The target is a DUF722 domain-containing protein: MSKRLRQAHYKLIEDELRYYHSTKKEMLEKRANIVMGSMHQEFRDENQGGSSSGQISNEVEQRVMLLQMDREIQRMSNTVRAIDTVLSTLSDEDKQLVHFRYWDRSRPTWTWIACKLNISESTAKRKRKEIIYKIAERLGY

The starting minibinder is: KKKKKKKKVIKQLKNLIELLDLFVEYVKTEKEDKDNDNKEDLKEIKDDAKLIISVVKFFLKFYEKVYEDD

This is the structural model for those sequences.
């Protein structure tokens, strides 16, 4: 809590919270595509015995693409996991704060959120900041 | 050859289980993201997927035991 967080990182974490469900779904889709690709490759390997020199060039290109996809999935997973961990430590009230602030489609004002949770606007904004700093700490910011 | 073919079948069944697990997590995330209109339907879909996973896992264990000594 004592470590200062750059404004750019603060806003980045708020964006990650806003898109948390979308990021999680995208990560799961990318994982599924890799598994389906692996299943398809197993069928092709069973029908063919070996590789040729032209096959080797395609295999290197395919390996580079798989490594890039793995890094993307790892980044998304690290972000989702950091948010999940912090959420799991929150009270039901603080979870509701996150929901109203970042996931409620009505985009309620701070005044409405504070009233709904029976706290001051000042307290609600402080709790939000504390949550962002916890996520930043887990991401190594 | 025969042992390698058994390993490939077991690997494909494990891949299928992973796909079903990913599908269950996707449905769960969709429930969390959506308004309440479809939550009961999504829960039923998730529970059905879990049943399918259990059936596939049962057959995987059976297949592994039958071909353990072959």
């Amino acid at each position: 809590m004592s470590k200062r967080l750059r404004q750019a990182h603060y806003k980045l974490i708020e964006d990650e919270l806003r898109y948390y469900h979308s990021t999680k779904k995208e990560m799961l889709e990318k994982r599924a595509n890799i598994v389906m690709g692996s299943m398809h490759q197993e069928f092709r390997d069973e029908n063919q015995g070996g590789s040729s020199s032209g096959q080797i060039s395609n295999e290197v290109e395919q390996r580079v693409m798989l490594l890039q996809m793995d890094r993307e999935i790892q980044r998304m997973s690290n972000t989702v996991r950091a948010i999940d961990t912090v959420l799991s430590t929150l009270s039901d009230e603080d979870k509701q704060l996150v929901h109203f602030r970042y996931w409620d489609r009505s985009r309620p004002t701070w005044t409405w959120i504070a009233c709904k949770l029976n706290i001051s606007e000042s307290t609600a904004k402080r709790k939000r900041k504390e949550i962002i700093y916890k996520i930043a700490e887990r991401l190594g910011y | 050859k025969k042992k390698k073919k058994k390993k490939k079948v077991i690997k494909q069944l494990k891949n299928l289980i992973e796909l079903l697990d990913l599908f269950v997590e996707y449905v769960k995330t969709e429930k969390e993201d959506k308004d309440n209109d479809n939550k009961e339907d999504l829960k039923e879909i998730k529970d059905d997927a879990k049943l399918i996973i259990s059936v596939v896992k049962f057959f995987l264990k059976f297949y592994e035991k039958v071909y353990e000594d072959d």

Every structure and outcome here is a computed prediction, and none has been confirmed by experiment.

What does N15->G/E32->P/D33->E do? Binder N15 rests on target V35 and M39, binder E32 grazes target H21 and K24, and binder D33 touches target H21 and forms a salt bridge with K25. The modelled interface deteriorates sharply, leaving no reliable pose. Glycine and proline both tend to destabilize helices, which may be the cause.

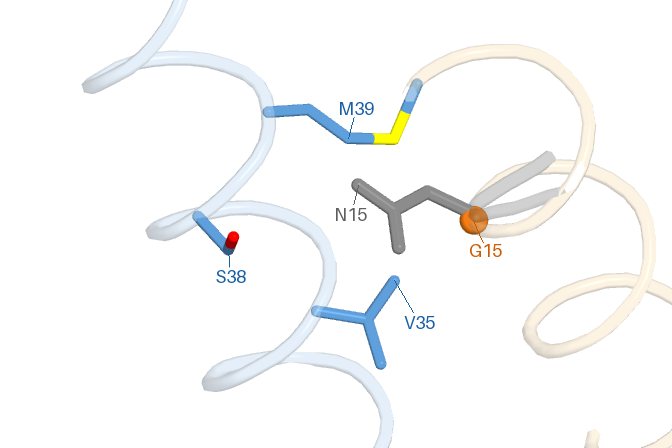
N15->G overlaid on the parent's pose by target V35, S38 and M39, with the old side chain gray, the new one orange and the target's residues blue. Throughout, dashed lines are the polar contacts of just the one model drawn; the text follows the consensus of the predictions, so the two can differ.

How about N15->D/E18->A/T29->Y? Besides N15, this changes binder E18, which pairs with target R31 and touches V35, and binder T29, which sits against target H21, K24 and K25. Predicted binding is much weaker, with no dependable placement. Alanine cannot keep the salt bridge, and tyrosine may be too bulky for threonine's spot.

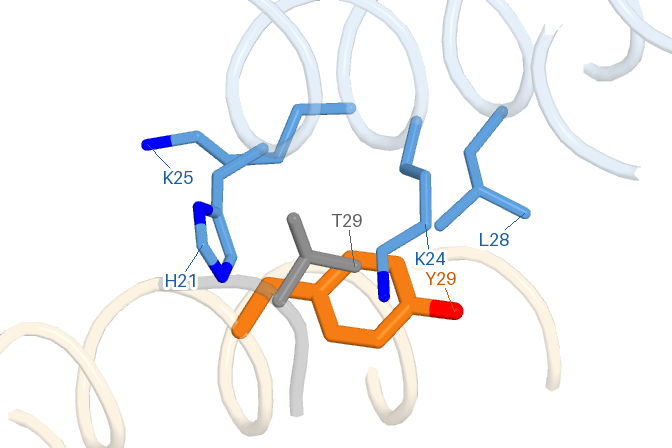
T29->Y beside target H21, K24, K25 and L28.

What comes of K8->F/N15->L/E32->D? Binder K8 only brushes target E42 and E46, while N15 and E32 still have their starting contacts. This design is predicted to bind more tightly and becomes the parent. F8 packs against target E42, F43 and E46, L15 covers target V35, S38 and M39, and D32 just skims target H21. Extra nonpolar packing probably helps, though no swap can take sole credit.

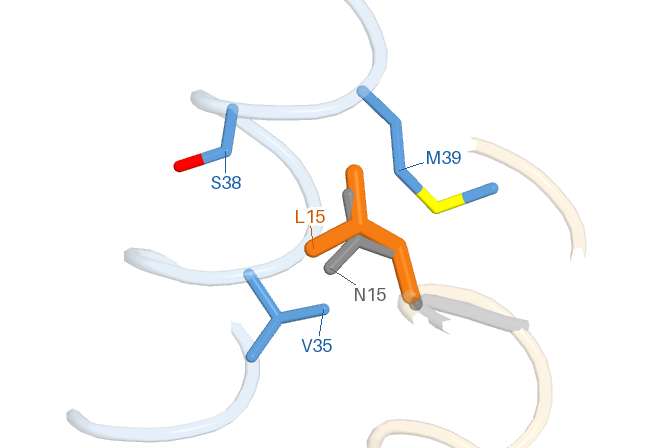
N15->L with target V35, S38 and M39.

Where does F8->R/Q12->L/E18->G lead? Binder F8 lies on target E42, F43 and E46, binder Q12 hydrogen-bonds to the backbone of target M39, and binder E18 now touches just target V35. The design is predicted to bind far worse, and its position is uncertain. Losing both the ring and the hydrogen bond, while putting glycine in the helix, could explain this.

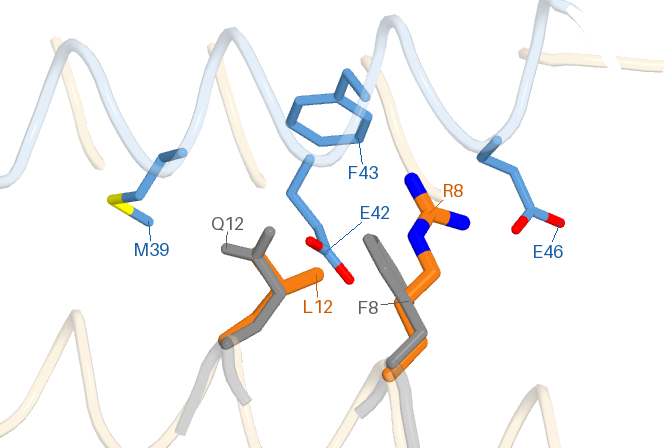
F8->R and Q12->L near target M39, E42, F43 and E46.

And L15->Y/E25->F/D33->Y? In the parent, L15 covers target V35, S38 and M39, E25 leans on target L28, and D33 pairs with target K25. The modelled interface deteriorates, and the binder adopts a different pose. Y15 touches only target S38, while F25 meets target K24, V80, R81 and D84. Y33 lies against target Y20, L87, K95 and W103, hydrogen-bonding to D84 and the S88 backbone. These new contacts apparently fail to repay the original fit.

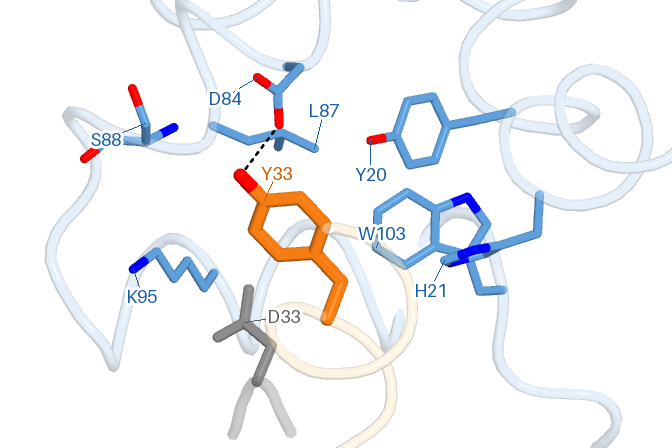
D33->Y near target Y20, D84, L87, S88, K95 and W103, with the old binder overlaid on the new pose.

What happens with K1->M/T29->V/D32->E? Binder K1 has no lasting partner, T29 nestles against target H21, K24 and K25, and D32 skims target H21. Predicted binding is about the same, so the parent stays. M1 remains free, and E32 gains a salt bridge to target K24 without evident benefit. V29 keeps threonine's contacts, suggesting that shape matters more there than the hydroxyl.

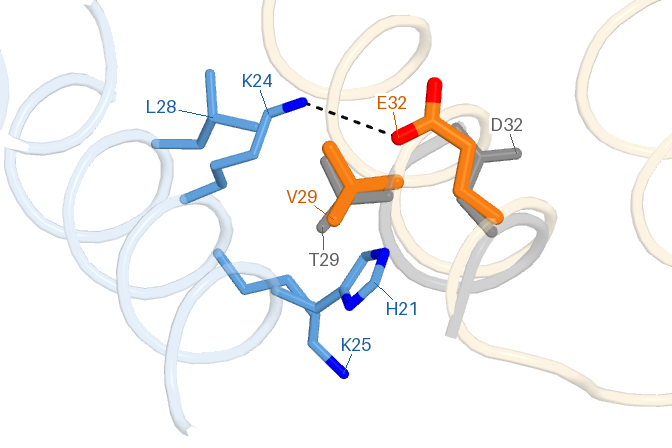
T29->V and D32->E beside target H21, K24, K25 and L28.

What is the effect of Q12->L/L15->V/L16->Q? All three binder residues meet target M39: Q12 with a hydrogen bond, L15 while also covering V35 and S38, and L16 only faintly. The design is predicted to bind more weakly. L12 and V15 touch only target M39, Q16 loses contact, and F8 slips off target E42. Binder D33 gains a salt bridge to target R105, but the missing hydrogen bond and thinner packing seem to outweigh it.

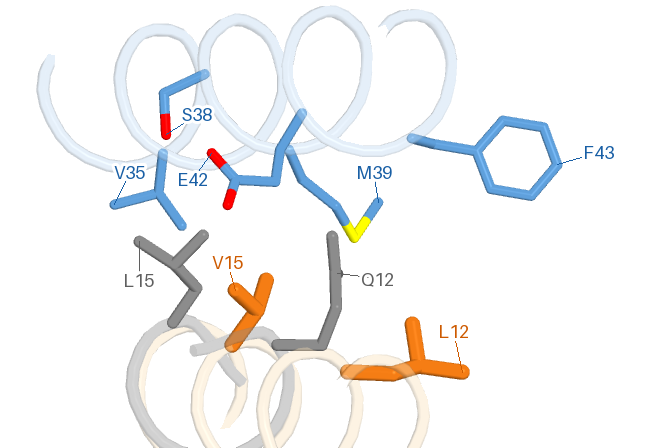
L15->V and Q12->L with target V35, S38, M39, E42 and F43.

What about D41->E/I52->V? Both residues sit in the binder's second helix, with no consistent target contact. The modelled interface improves, and this design is the new parent. Neither new side chain reaches the target, so contacts do not explain the gain.

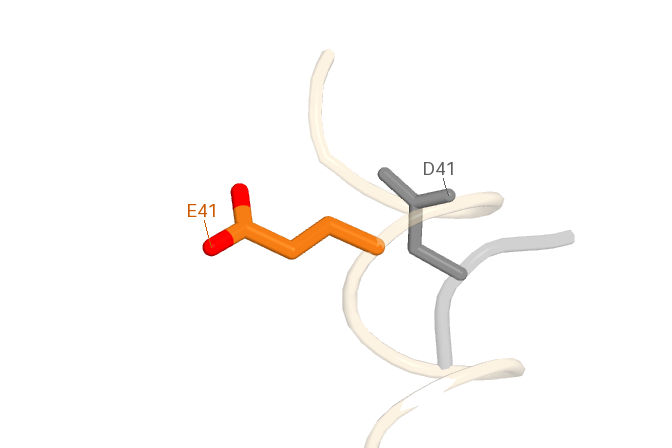
D41->E, with no target residue close enough to draw.

How does D35->G/D69->N/D70->N fare? Binder D35, in a loop, grazes target R105, while D69 and D70 at the binder's end have no regular partner. Predicted binding is weaker. None of the replacements holds a target contact. Shedding negative charge may reduce attraction to the target's basic residues, but the contacts say little.

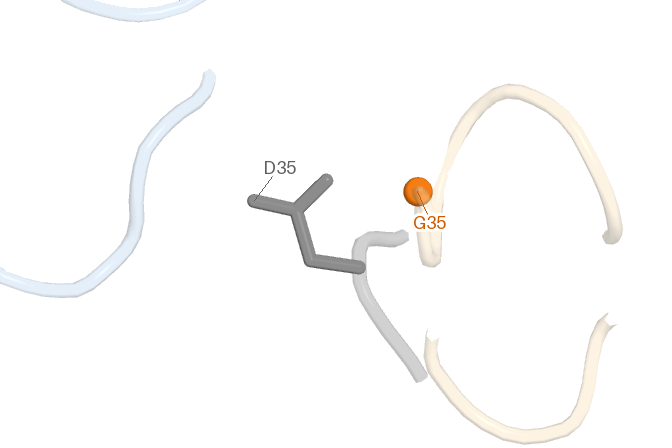
D35->G, with the old binder overlaid on the new pose and no target residue close enough to draw.

What follows from K4->R/Y26->H/D33->Q? Binder K4 brushes target E46, Y26 lies across target K25, L28 and E29 with a hydrogen bond to E29, and D33 pairs with target K25. The design is predicted to bind worse. R4 and H26 keep the old contacts, while Q33 trades the salt bridge for a hydrogen bond. The lost charge or the smaller ring could be responsible.

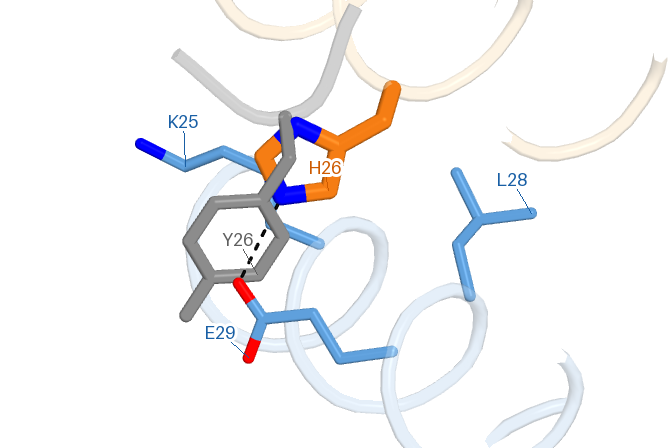
Y26->H against target K25, L28 and E29.

What does K4->P/F8->L/L15->D bring? Binder K4 is barely engaged with target E46, F8 lies on target E42, F43 and E46, and L15 covers target V35, S38 and M39. The modelled interface deteriorates greatly, and no trustworthy pose emerges. Proline may disturb the helix just as two packing residues change, but the effects cannot be separated.

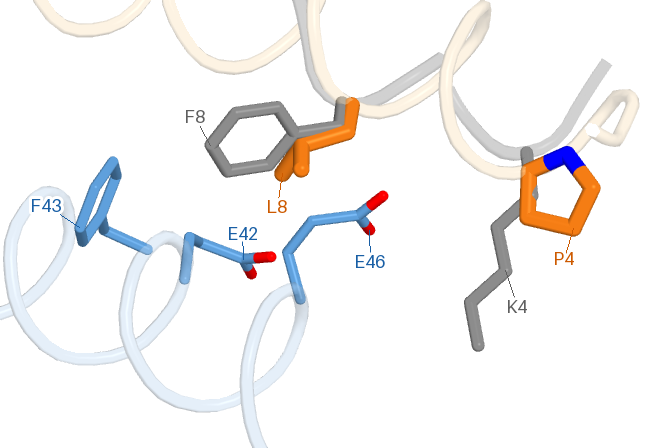
F8->L and K4->P overlaid on the parent's pose by target E42, F43 and E46.

And K11->V/Y26->Q/E30->G? Binder K11 grazes target E42, Y26 spans target K25, L28 and E29, and E30 forms a salt bridge with target K25. The design is predicted to bind much more weakly, without a convincing placement. Removing the ring and the acid together plausibly loosens the hold around target K25.

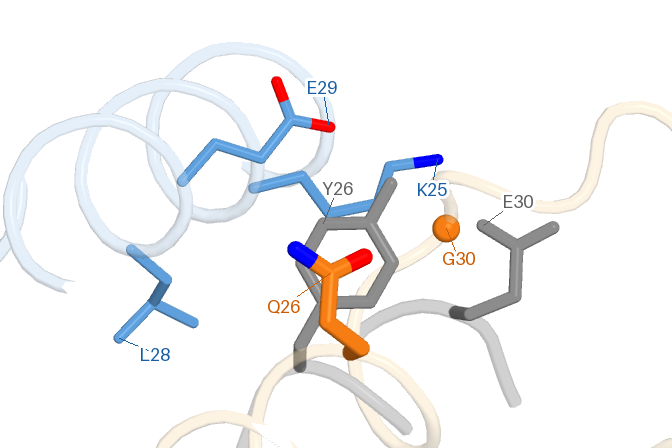
Y26->Q and E30->G overlaid on the parent's pose by target K25, L28 and E29.

How does K6->I/K31->M/K34->R turn out? None of these binder lysines, two in the first helix and one in the following loop, keeps a target contact in the parent. Predicted binding is stronger, and the swaps carry forward. I6 and M31 make no lasting contact, and R34 approaches target R105, a like charge. The contacts offer no explanation, though lower overall positive charge might help.

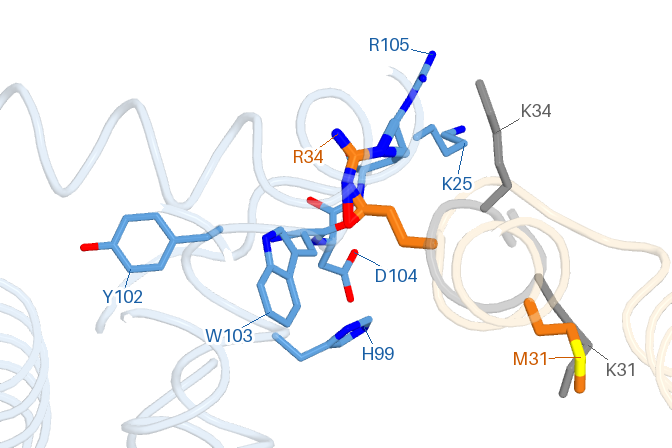
K34->R and K31->M near target K25, H99, Y102, W103, D104 and R105.

What comes of L22->R/E25->K/D33->G? Binder L22 packs against target R31 and A32, E25 against target L28, and D33 pairs with target K25. The design is predicted to bind far worse, with no credible pose. Adding positive charges and removing acids likely suits this lysine- and arginine-rich stretch of the target poorly.

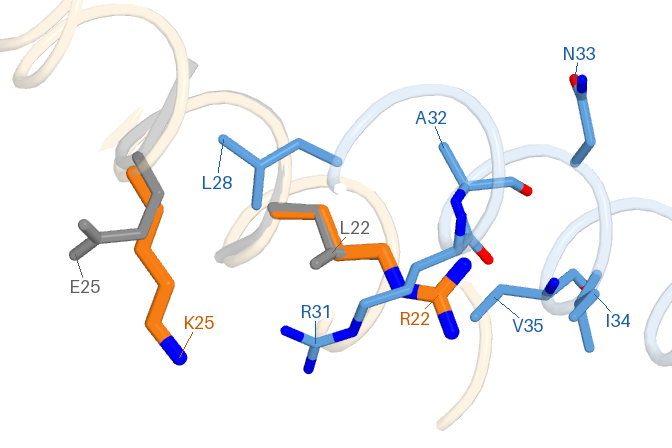
L22->R and E25->K overlaid on the parent's pose near target L28, R31, A32 and V35.

Where does E25->M/T29->W/D32->K lead? Binder E25 rests on target L28, T29 on target H21, K24 and K25, and D32 lightly on target H21. The modelled interface deteriorates badly. M25 keeps its contact, K32 has none, and W29 shifts to target K24, M27 and L28. Binder Y26 loses target E29 and binder D33 loses its salt bridge, perhaps because tryptophan pries this end away.

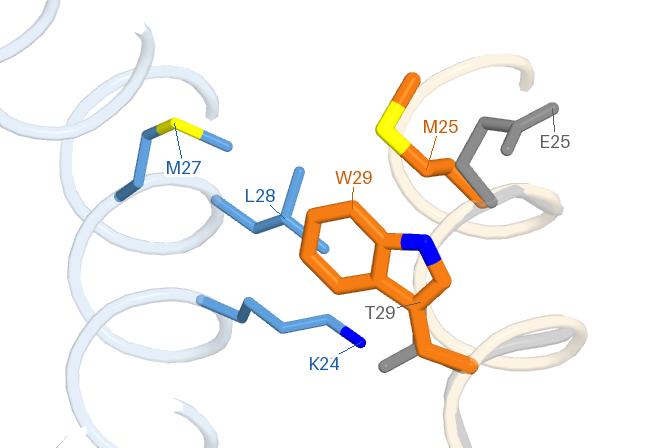
T29->W and E25->M near target K24, M27 and L28, with the old binder overlaid on the new pose.

What about L15->A/D32->P? Binder L15 covers target V35, S38 and M39, and D32 skims target H21. Predicted binding is far weaker. A15 reaches only target M39, which binder L19 now touches too. P32 makes no contact, and D33 loses its salt bridge to target K25. Proline may distort the helix end while alanine covers less surface.

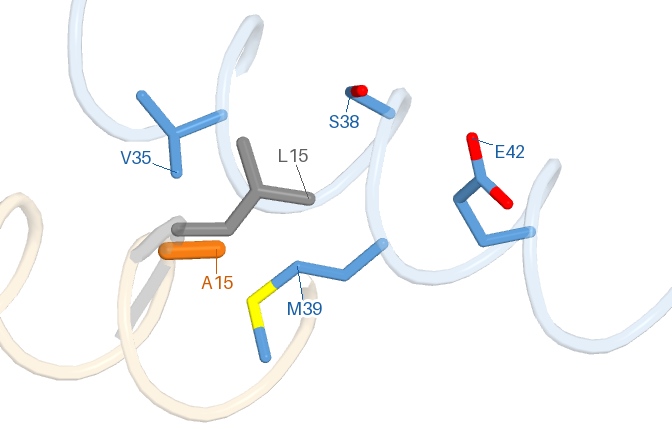
L15->A with target V35, S38, M39 and E42.

What happens with F8->N/E18->A/R34->A? Binder F8 lies on target E42, F43 and E46, E18 touches target V35, and R34 is near target R105. The design is predicted to bind more weakly. N8 only brushes target E42 and E46, neither alanine holds a contact, and binder Q12 stops packing against target M39. Lost packing probably outweighs any relief from charge repulsion.

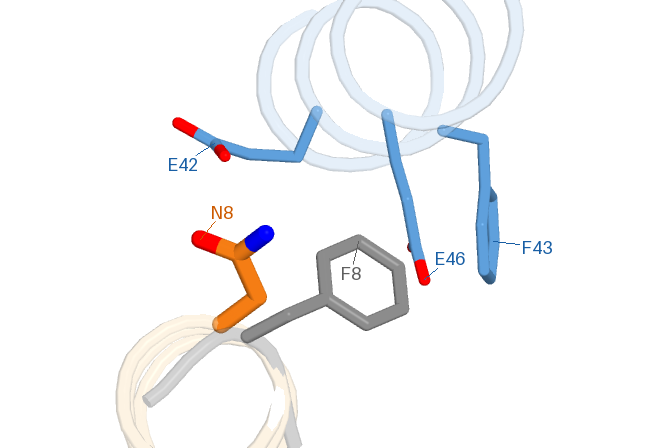
F8->N beside target E42, F43 and E46.

How does V9->I/L15->D/T29->V fare? Binder V9 has no regular partner, L15 covers target V35, S38 and M39, and T29 meets target H21, K24 and K25. Predicted binding is essentially unchanged, and the parent stays. I9 remains free and V29 keeps its contacts. D15 still touches target V35 and M39, despite the like charge of E42 nearby, and binder L19 picks up target M39, perhaps compensating. So aspartate at 15 need not, by itself, explain the earlier losses.

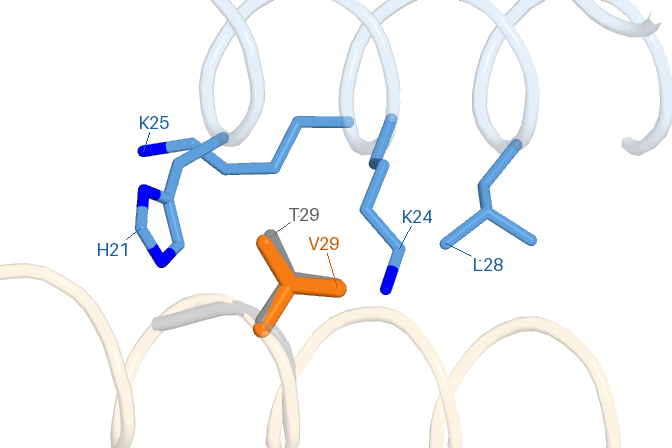
T29->V beside target H21, K24, K25 and L28.

The best design carries K6->I/K8->F/N15->L/K31->M/E32->D/K34->R/D41->E/I52->V and is predicted to bind far better than the start, with a confidently modelled interface: KKKKKIKFVIKQLKLLIELLDLFVEYVKTEMDDRDNDNKEELKEIKDDAKLVISVVKFFLKFYEKVYEDD

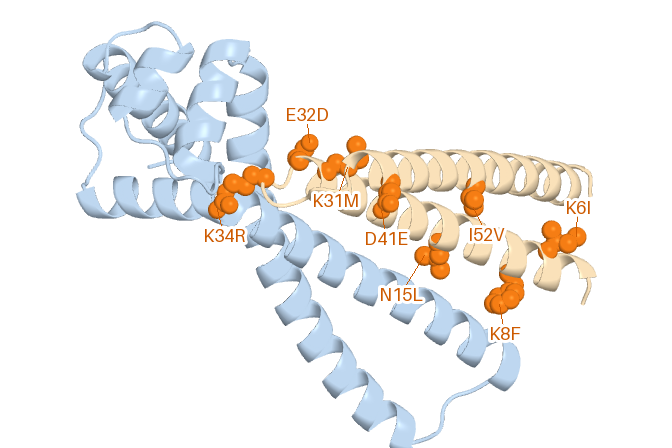
The final complex, with the target pale blue, the binder pale orange and the side chains changed from the start as orange spheres.

The predictions favor a binder helix laid along the target's helical surface from H21 to E46, although swaps came in groups and individual roles are inferred. At one end, they favor phenylalanine at binder position 8 against target F43, and glutamine at 12 to hydrogen-bond to the target M39 backbone. Position 15 does well with leucine over target V35, S38 and M39, though aspartate can be tolerated. In the middle, binder L19 and L22 supply nonpolar packing around target R31, A32 and M36.

At the other end, they favor tyrosine at binder position 26 across target K25, L28 and E29, a compact threonine or valine at 29, and acids at 30 and 33 to pair with target K25. They disfavor large aromatics at 29, glycine or proline in the contacting helix, and new positive charges at 22, 25 or 32 near the target's basic side chains. Positions outside the interface also deserve attention, since predicted binding can improve without any new contact from the swapped residues.